Engineer: The binder covers a mostly helical patch of a eukaryotic SCP2 domain-containing protein, where methionines and leucines lie among polar and positively charged side chains.

The target sequence is: MIETKTVLVVTAAFGGAFFGTLATHALAPAPALKASFVAAEKSEALFNAMTAAIKADGAKMVELGGGVFQFVVSDGGPNGKFILDLKNGNGAATYGEDPHADCTLTMAAADWVALADGRLKLMSALMHGKLKIKGNQMLALKLDGPILQAIRQQK

The starting design, a 94-residue minibinder, is: NEYDSAERYFRKLIKEDPAEFKKLFKLILSFVEDVQKSIRKLRRSKKLDEKELAQLEGWNEKLSRYADILMKVYSDHFGGGNDELSRRYRRLRQ

Modelled complex:
């Protein structure tokens, strides 16, 4: 190893997907590493669709939502957590965690894509143990319908 | 159909992890209760929003159907009962 600082900078610059590659090469076979990249890509696509929906008509989304949603993509890597603020202003989607979010929705990347595509219904995901909800239950139900439609249109 | 698929999952779940089944049943009863409270609050308001009421009634119908299936699976597995979950279900379905 020529420089430890160079390795750390390269790892940080590429984020969790690259870190996952470096960390798992000795512990996981190539198919498991590829699955990790695919999940992270799906998580990013979901976030980008949310951002695009806000840009298209954030005021309408705020009207439909009325709350702050914490999203967790359980296998989405370091960027698998993001906030959809449909309470304030014209709305916003940002990476990270908000301990004051009104509800938290947790699902795997493949299931989030199925939900966004309309192949999986919100209640079906909940009933089959795919979706976990914490916090404001009524707010979580509001995703079922026009909010998901708006996100779906931006894929 | 979606309800038949959920029943198959519930029957597998209660056999493999009855504690997790009970958590799901309690959660769904909590959802039914919250929706019913919202419906009562909306109907007492002076400004009745028909679109919001229709959405709440739709959620109530779907959640109640799942609760009915959960109760059937629970009763089939443990027998009929006067335990807390059974009583809570009956109160919400009156």
């Amino acid at each position: 190893m020529i420089e430890t600082k160079t390795v750390l900078v390269v790892t940080a610059a590429f984020g969790g997907a690259f870190f996952g590659t470096l960390a798992t090469h000795a512990l996981a076979p190539a198919p498991a590493l590829k699955a990790s990249f695919v999940a992270a890509e799906k998580s990013e696509a979901l976030f980008n669709a949310m951002t695009a929906a806000i840009k298209a008509d954030g005021a309408k989304m705020v009207e439909l939502g009325g709350g702050v949603f914490q999203f967790v993509v359980s296998d989405g890597g370091p960027n698998g957590k993001f906030i959809l603020d449909l309470k304030n202003g014209n709305g916003a989607a940002t990476y990270g965690e908000d301990p004051h979010a009104d509800c938290t929705l947790t699902m795997a990347a493949a299931d989030w894509v199925a939900l966004a595509d309309g192949r999986l219904k919100l209640m079906s995901a909940l009933m089959h143990g795919k979706l976990k909800i914490k916090g404001n239950q009524m707010l979580a139900l509001k995703l079922d319908g026009p909010i998901l439609q708006a996100i779906r249109q931006q894929k | 159909n979606e309800y038949d698929s959920a029943e198959r999952y519930f029957r597998k779940l209660i056999k493999e992890d009855p504690a997790e089944f009970k958590k799901l049943f309690k959660l769904i009863l909590s959802f039914v209760e919250d929706v019913q409270k919202s419906i009562r609050k909306l109907r007492r308001s002076k400004k009745l929003d028909e679109k919001e009421l229709a959405q709440l009634e739709g959620w109530n119908e779907k959640l109640s159907r799942y609760a009915d299936i959960l109760m059937k699976v629970y009763s089939d597995h443990f027998g009929g009962g006067n335990d807390e979950l059974s009583r809570r279900y009956r109160r919400l379905r009156q």

Analyst: All structures and binding effects here are computed estimates, with no experimental test behind them.

Engineer: The first candidate is A6Q+L24F. Binder A6, in helix 1, grazes target M127 and H128, and L24, in helix 2, grazes target L126. Is it a better binder, worse, or equivalent?

Analyst: A far worse binder, by prediction, with no reliable bound arrangement. Both side chains grow, so crowding is plausible, but neither can be singled out.

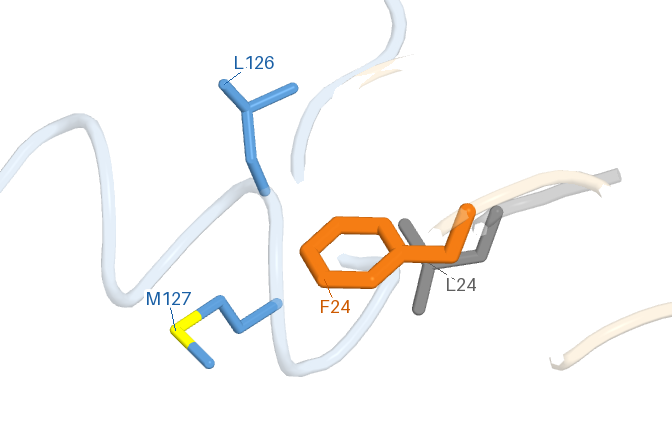
L24F is shown near target L126 and M127, with the old side chain gray, the new one orange and target residues blue. Only one of the repeated predictions is pictured each time, with dashes for its possible hydrogen bonds; only those that persist from model to model count as bonds in the text.

Engineer: In helix 2, I28 rests against target M127, while D34 hydrogen-bonds to target Q137 and touches M138. Label I28L+D34S as gain, loss or neutral.

Analyst: A large predicted loss, leaving the binder's placement uncertain. Leucine branches differently and serine may fall short of Q137, though there are no dependable contacts to confirm either idea.

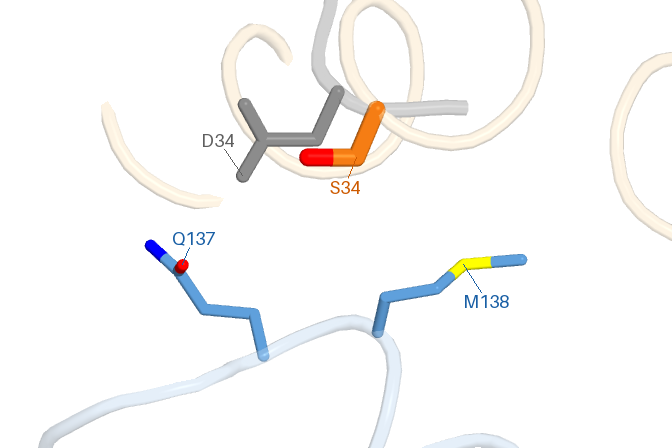
D34S is shown with target Q137 and M138.

Engineer: D34L+L63I changes that same aspartate, plus helix 3's L63, which contacts target M123. Does it damage the interface?

Analyst: Yes, predicted binding suffers badly, and no clear docking emerges. Leucine cannot supply the side-chain hydrogen bond to Q137, and isoleucine may fit less well against M123.

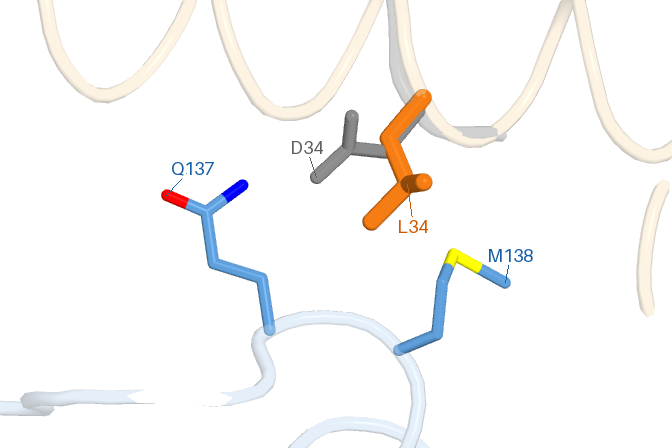
D34L is overlaid on the earlier design's pose, beside target Q137 and M138.

Engineer: Helix 2's F31 lies against target L126, Q137 and L141, and D34 also meets Q137. Is F31D+D34E bad news for binding?

Analyst: Yes, modelled binding drops sharply, without a trustworthy complex. Putting a charge against two leucines is probably costly, although the longer acid at 34 may contribute.

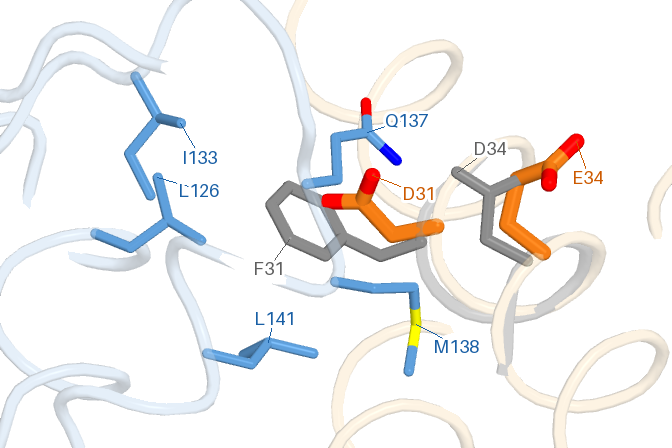
F31D+D34E is overlaid on the earlier pose, with target L126, I133, Q137, M138 and L141.

Engineer: In helix 3, Q55 has no steady target contact, while Y66 leans on target M123 and M127. Would Q55F+Y66A be worth keeping?

Analyst: No, expected binding declines steeply, and the binding mode is unresolved. Alanine removes a ring spanning two methionines, a likely cause, though Q55F comes with it.

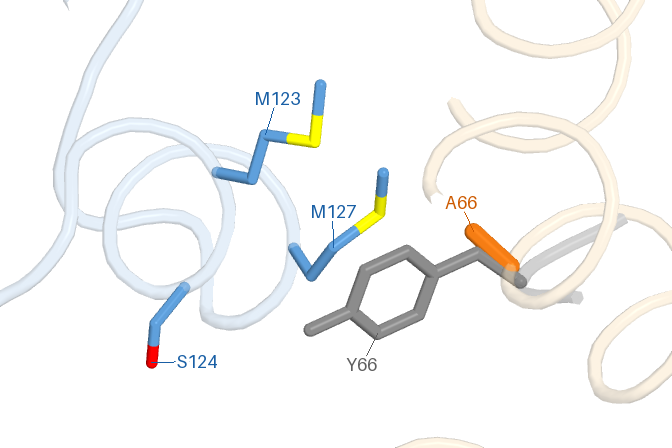
Y66A is overlaid on the earlier pose, near target M123, S124 and M127.

Engineer: Helix 1's E2 brushes target S124 and H128, as L24 does target L126. Is it true that E2L+L24V binds more poorly than the current lead?

Analyst: Yes, far more poorly in the prediction, with no settled placement. Such faint original contacts don't explain a drop this large. The starting design remains the current lead.

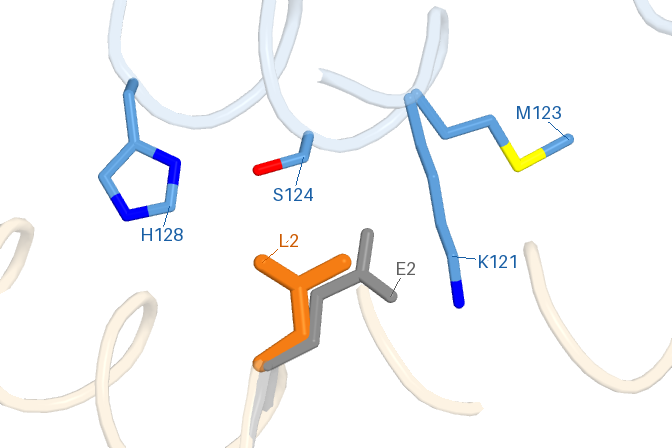
E2L is overlaid on the earlier pose, among target K121, M123, S124 and H128.

Engineer: L56, in helix 3, only just reaches target M138. Evaluate L56Y: better, worse or equivalent?

Analyst: A better binder, as modelled, and it becomes the current lead. Y56 settles against M138, and binder L27 gains contact with target L126. The larger ring probably spans a gap that leucine leaves, and aromatic rings pair well with methionine.

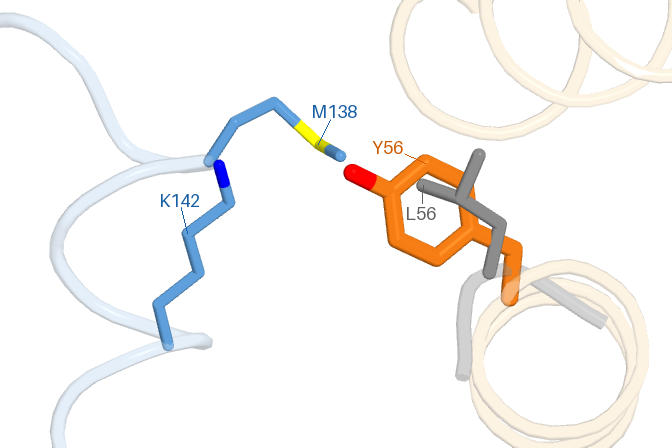
L56Y is shown with target M138 and K142.

Engineer: Binder L63 touches target M123, and Y66 touches both M123 and M127. Is L63F+Y66V a gain, a loss or neutral?

Analyst: A heavy computed loss, with no credible docking. Valine, like alanine earlier, takes away the ring at 66, while phenylalanine might crowd M123. Their effects can't be separated.

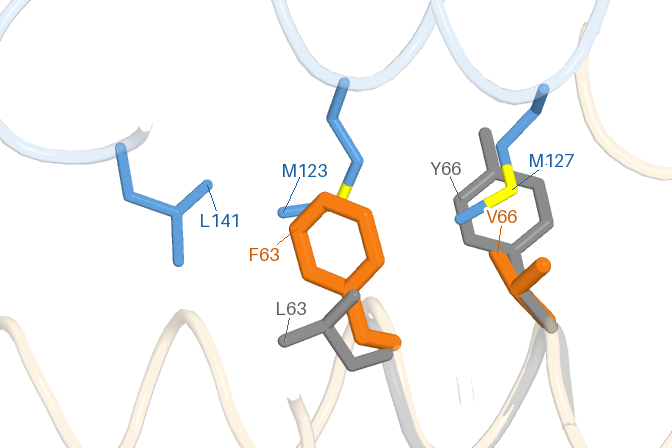
L63F+Y66V is overlaid on the earlier pose, with target M123, M127 and L141.

Engineer: Helix 2's V35 sits against target M138, and L63 against target M123. Can you tell me whether V35K+L63I harms the interface?

Analyst: Yes, binding is predicted to suffer greatly, and the new contacts are uncertain. Lysine brings charge to a greasy contact. However, both candidates containing L63I fare badly, so it may share the blame.

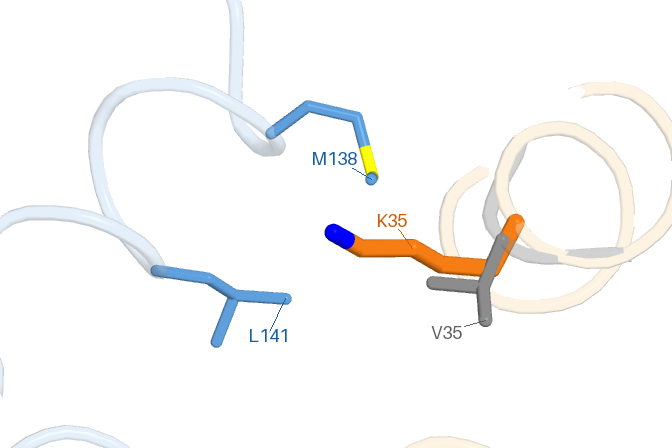
V35K is overlaid on the earlier pose, beside target M138 and L141.

Engineer: In the current lead, E2 hydrogen-bonds to target S124, and Y9, also in helix 1, covers target M127, H128 and G129. Plainly, is E2N+Y9F bad news?

Analyst: Yes, predicted binding falls a long way, with no dependable arrangement. The shorter asparagine may miss S124, and phenylalanine lacks tyrosine's hydroxyl. This pair alone can't show which matters.

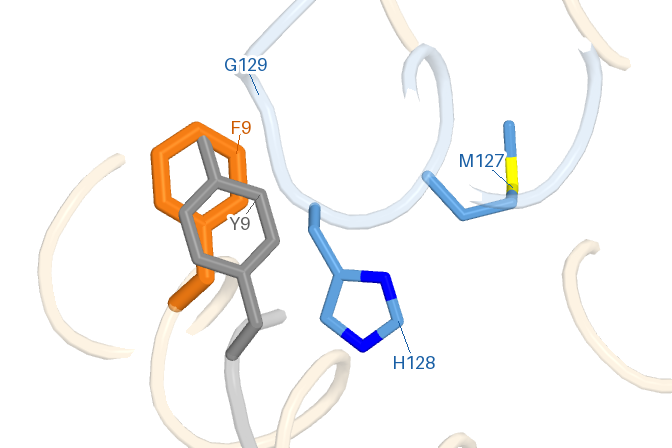
Y9F is shown with target M127, H128 and G129.

Engineer: Binder F31 now contacts target L126, I133, Q137 and L141, and helix 3's K62 lies against target M123. If F31M+K62E were adopted, would it be worth keeping?

Analyst: Yes, modelled binding improves, and both substitutions join L56Y in the current lead. M31 keeps those contacts except I133, E62 forms a salt bridge with target K121, and binder L27 reaches Q137. Charge pairing may help, as may methionine's flexibility, but neither substitution is isolated.

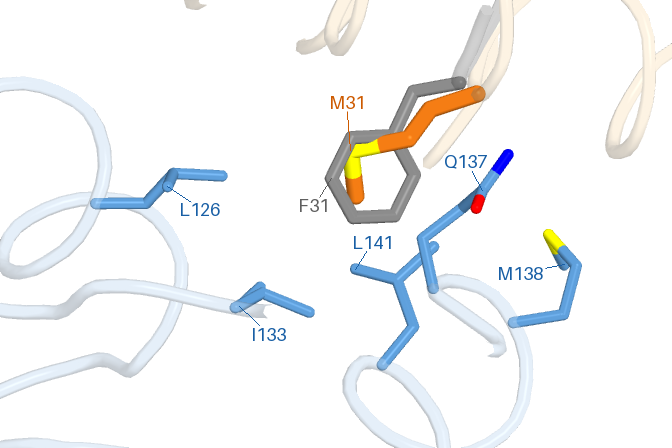
F31M is shown among target L126, I133, Q137, M138 and L141.

Engineer: F10Y+E62R changes helix 1's F10, which touches target M127, and the glutamate paired with target K121. Would a colleague be right that it binds more poorly?

Analyst: Yes, it is predicted to be weaker. Y10 hydrogen-bonds to the M127 backbone, while R62 rests on target M123 without the salt bridge. Binder W59 shifts from target K142 to M123, and L24 loses target L126. Positive charge near K121 plausibly hurts, though F10Y may too.

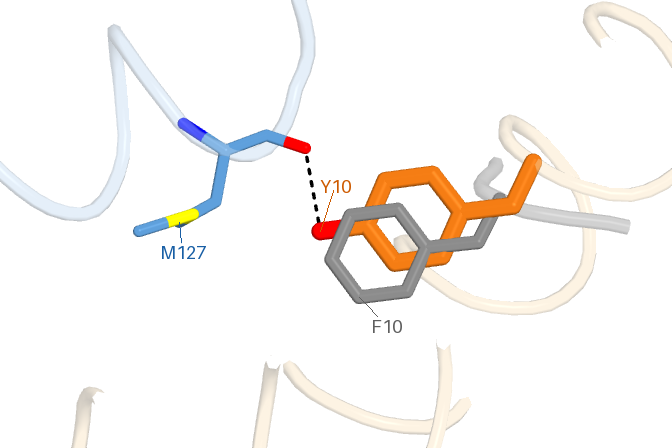
F10Y is shown beside target M127.

Engineer: Take Y9F alone, at the ring covering target M127, H128 and G129. Better, worse or equivalent?

Analyst: Equivalent in the prediction, so the current lead keeps Y9. F9 makes the same contacts, and binder E62 adds one with target M123. The hydroxyl seems dispensable, which casts suspicion on E2N earlier, although that was a different background.

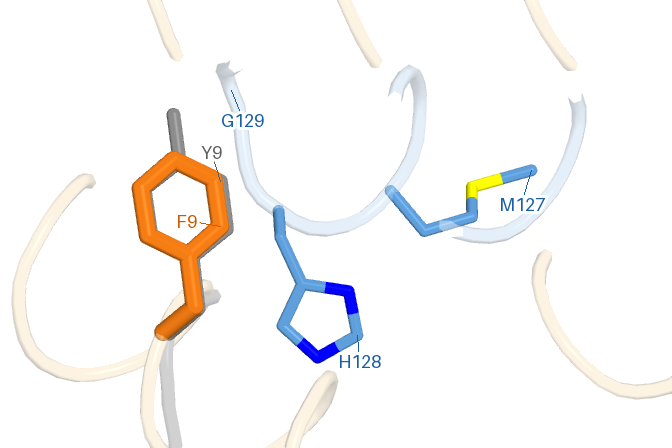
Y9F is shown against target M127, H128 and G129.

Engineer: Helix 2's L27 contacts target L126 and Q137. How would you label L27K: gain, loss or neutral?

Analyst: Neutral, as computed, and it isn't carried forward. K27 touches target I133 and hydrogen-bonds to its backbone and to Q137. Binder S30 also bonds to Q137 and E62 meets target M123, while L24 loses L126. The polar gains may just offset lost hydrophobic contact.

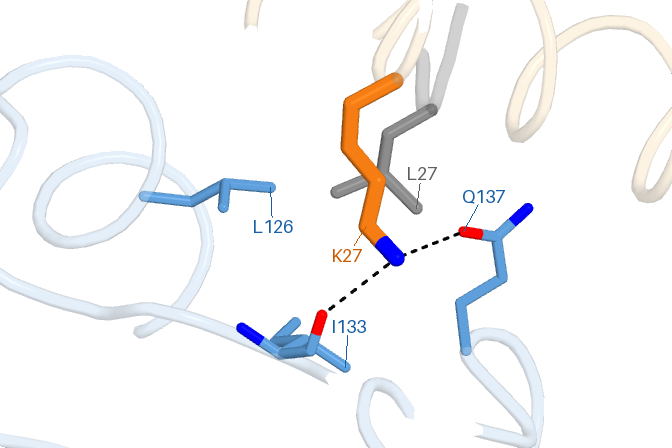
L27K is shown with target L126, I133 and Q137.

Engineer: Binder E2 hydrogen-bonds to target S124, and A6 now has a backbone hydrogen bond with target H128. Does E2R+A6K damage the interface?

Analyst: Yes, expected binding suffers severely. R2 has no steady contact, K6 lies across target S124, M127 and H128, and E62 touches target M123. The added contacts apparently can't replace the hydrogen bonds, and extra positive charge may be unwelcome near this patch's lysines.

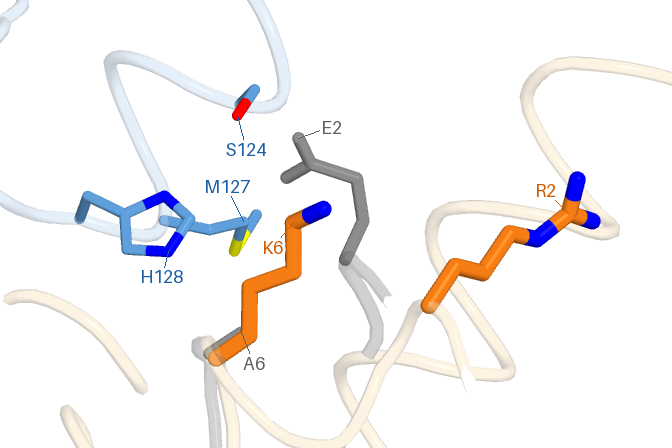
E2R+A6K is shown with target S124, M127 and H128.

Engineer: Binder F10 rests on target M127. Is F10L bad news for binding?

Analyst: No, the prediction is neutral news, and F10 stays. L10 still meets M127. Binder E2, L24 and E62 gain packing with target S124, M127 and M123 respectively, while M31 loses target L141. A nonaromatic hydrophobic side chain seems sufficient here.

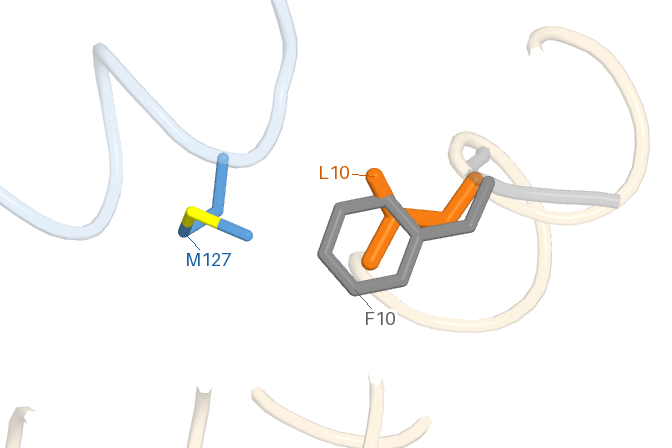
F10L is shown beside target M127.

Engineer: Binder D34 bonds to target Q137, and both it and Y56 touch target M138. Would D34S+Y56I be worth adopting?

Analyst: Not especially; predicted binding barely changes, so the current lead stands. S34 keeps M138 but loses the hydrogen bond, I56 has no steady contact, and binder L24 and L27 lose target L126. The contacts don't explain this tolerance. It suggests that I28L mattered in the earlier D34S pairing, or that this background is more forgiving.

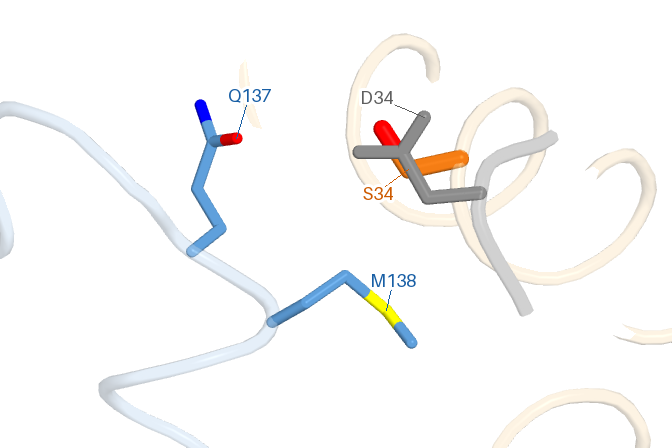
D34S is shown near target Q137 and M138.

Engineer: Binder I28 now sits against target L126 and M127. Is it true that I28V binds more poorly than the current lead?

Analyst: No, modelled binding is comparable, and I28 stays. V28 keeps M127 but loses L126. Valine shares isoleucine's branching near the backbone, which leucine lacks, so shape may matter more than size, though I28L never appears alone.

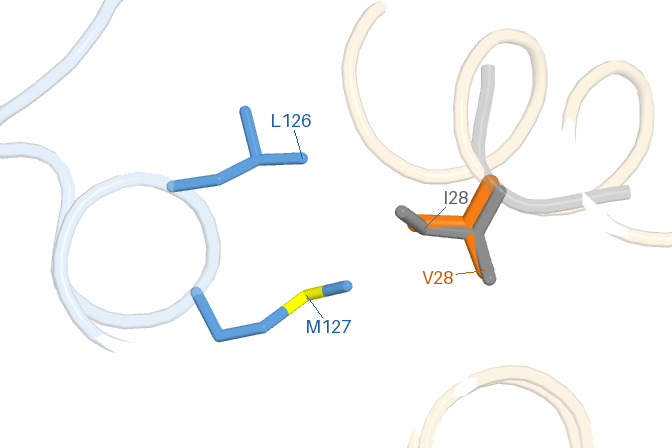
I28V is shown with target L126 and M127.

Engineer: Which design is best overall?

Analyst: The one carrying F31M+L56Y+K62E. It is predicted to bind far better than the start, with a confidently modelled interface.

Its sequence is: NEYDSAERYFRKLIKEDPAEFKKLFKLILSMVEDVQKSIRKLRRSKKLDEKELAQYEGWNEELSRYADILMKVYSDHFGGGNDELSRRYRRLRQ

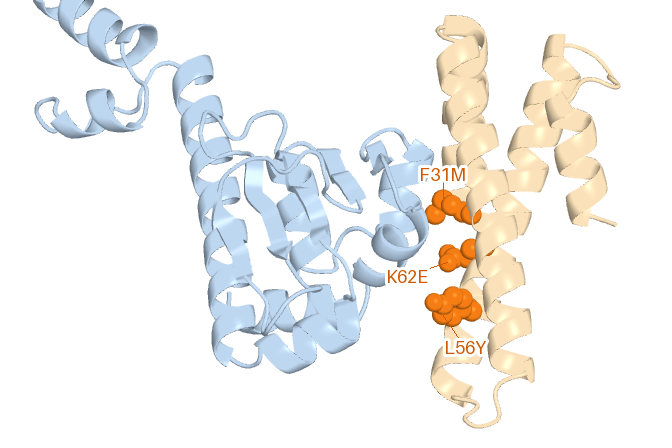
The whole final complex is shown with the target pale blue, the binder pale orange and side chains that differ from the start as orange spheres.

Engineer: What does this target want from a binder?

Analyst: The predictions favor hydrophobic cover over its methionines and leucines. Binder Y9, F10, I28 and Y66 surround target M127, and L63 and Y66 meet target M123. Binder L24, L27, I28 and M31 cover target L126, V35 and Y56 cover target M138, and M31 and W59 reach target L141.

Around that core they favor acidic and polar partners. Binder E62 and E20 pair with target K121 and K132, while hydrogen bonds link binder E2 to target S124, S5 and the A6 backbone to target H128, and D34 to target Q137. In the best design, Y9F, F10L, L27K, I28V and D34S+Y56I each appear tolerated.

They argue against charge at binder positions 31 and 35, positive charge at 62, bulk at 6, losing the ring at 66, and replacing E2, L24 or L63. Those warnings all come from paired substitutions, so each is an inference about the individual position.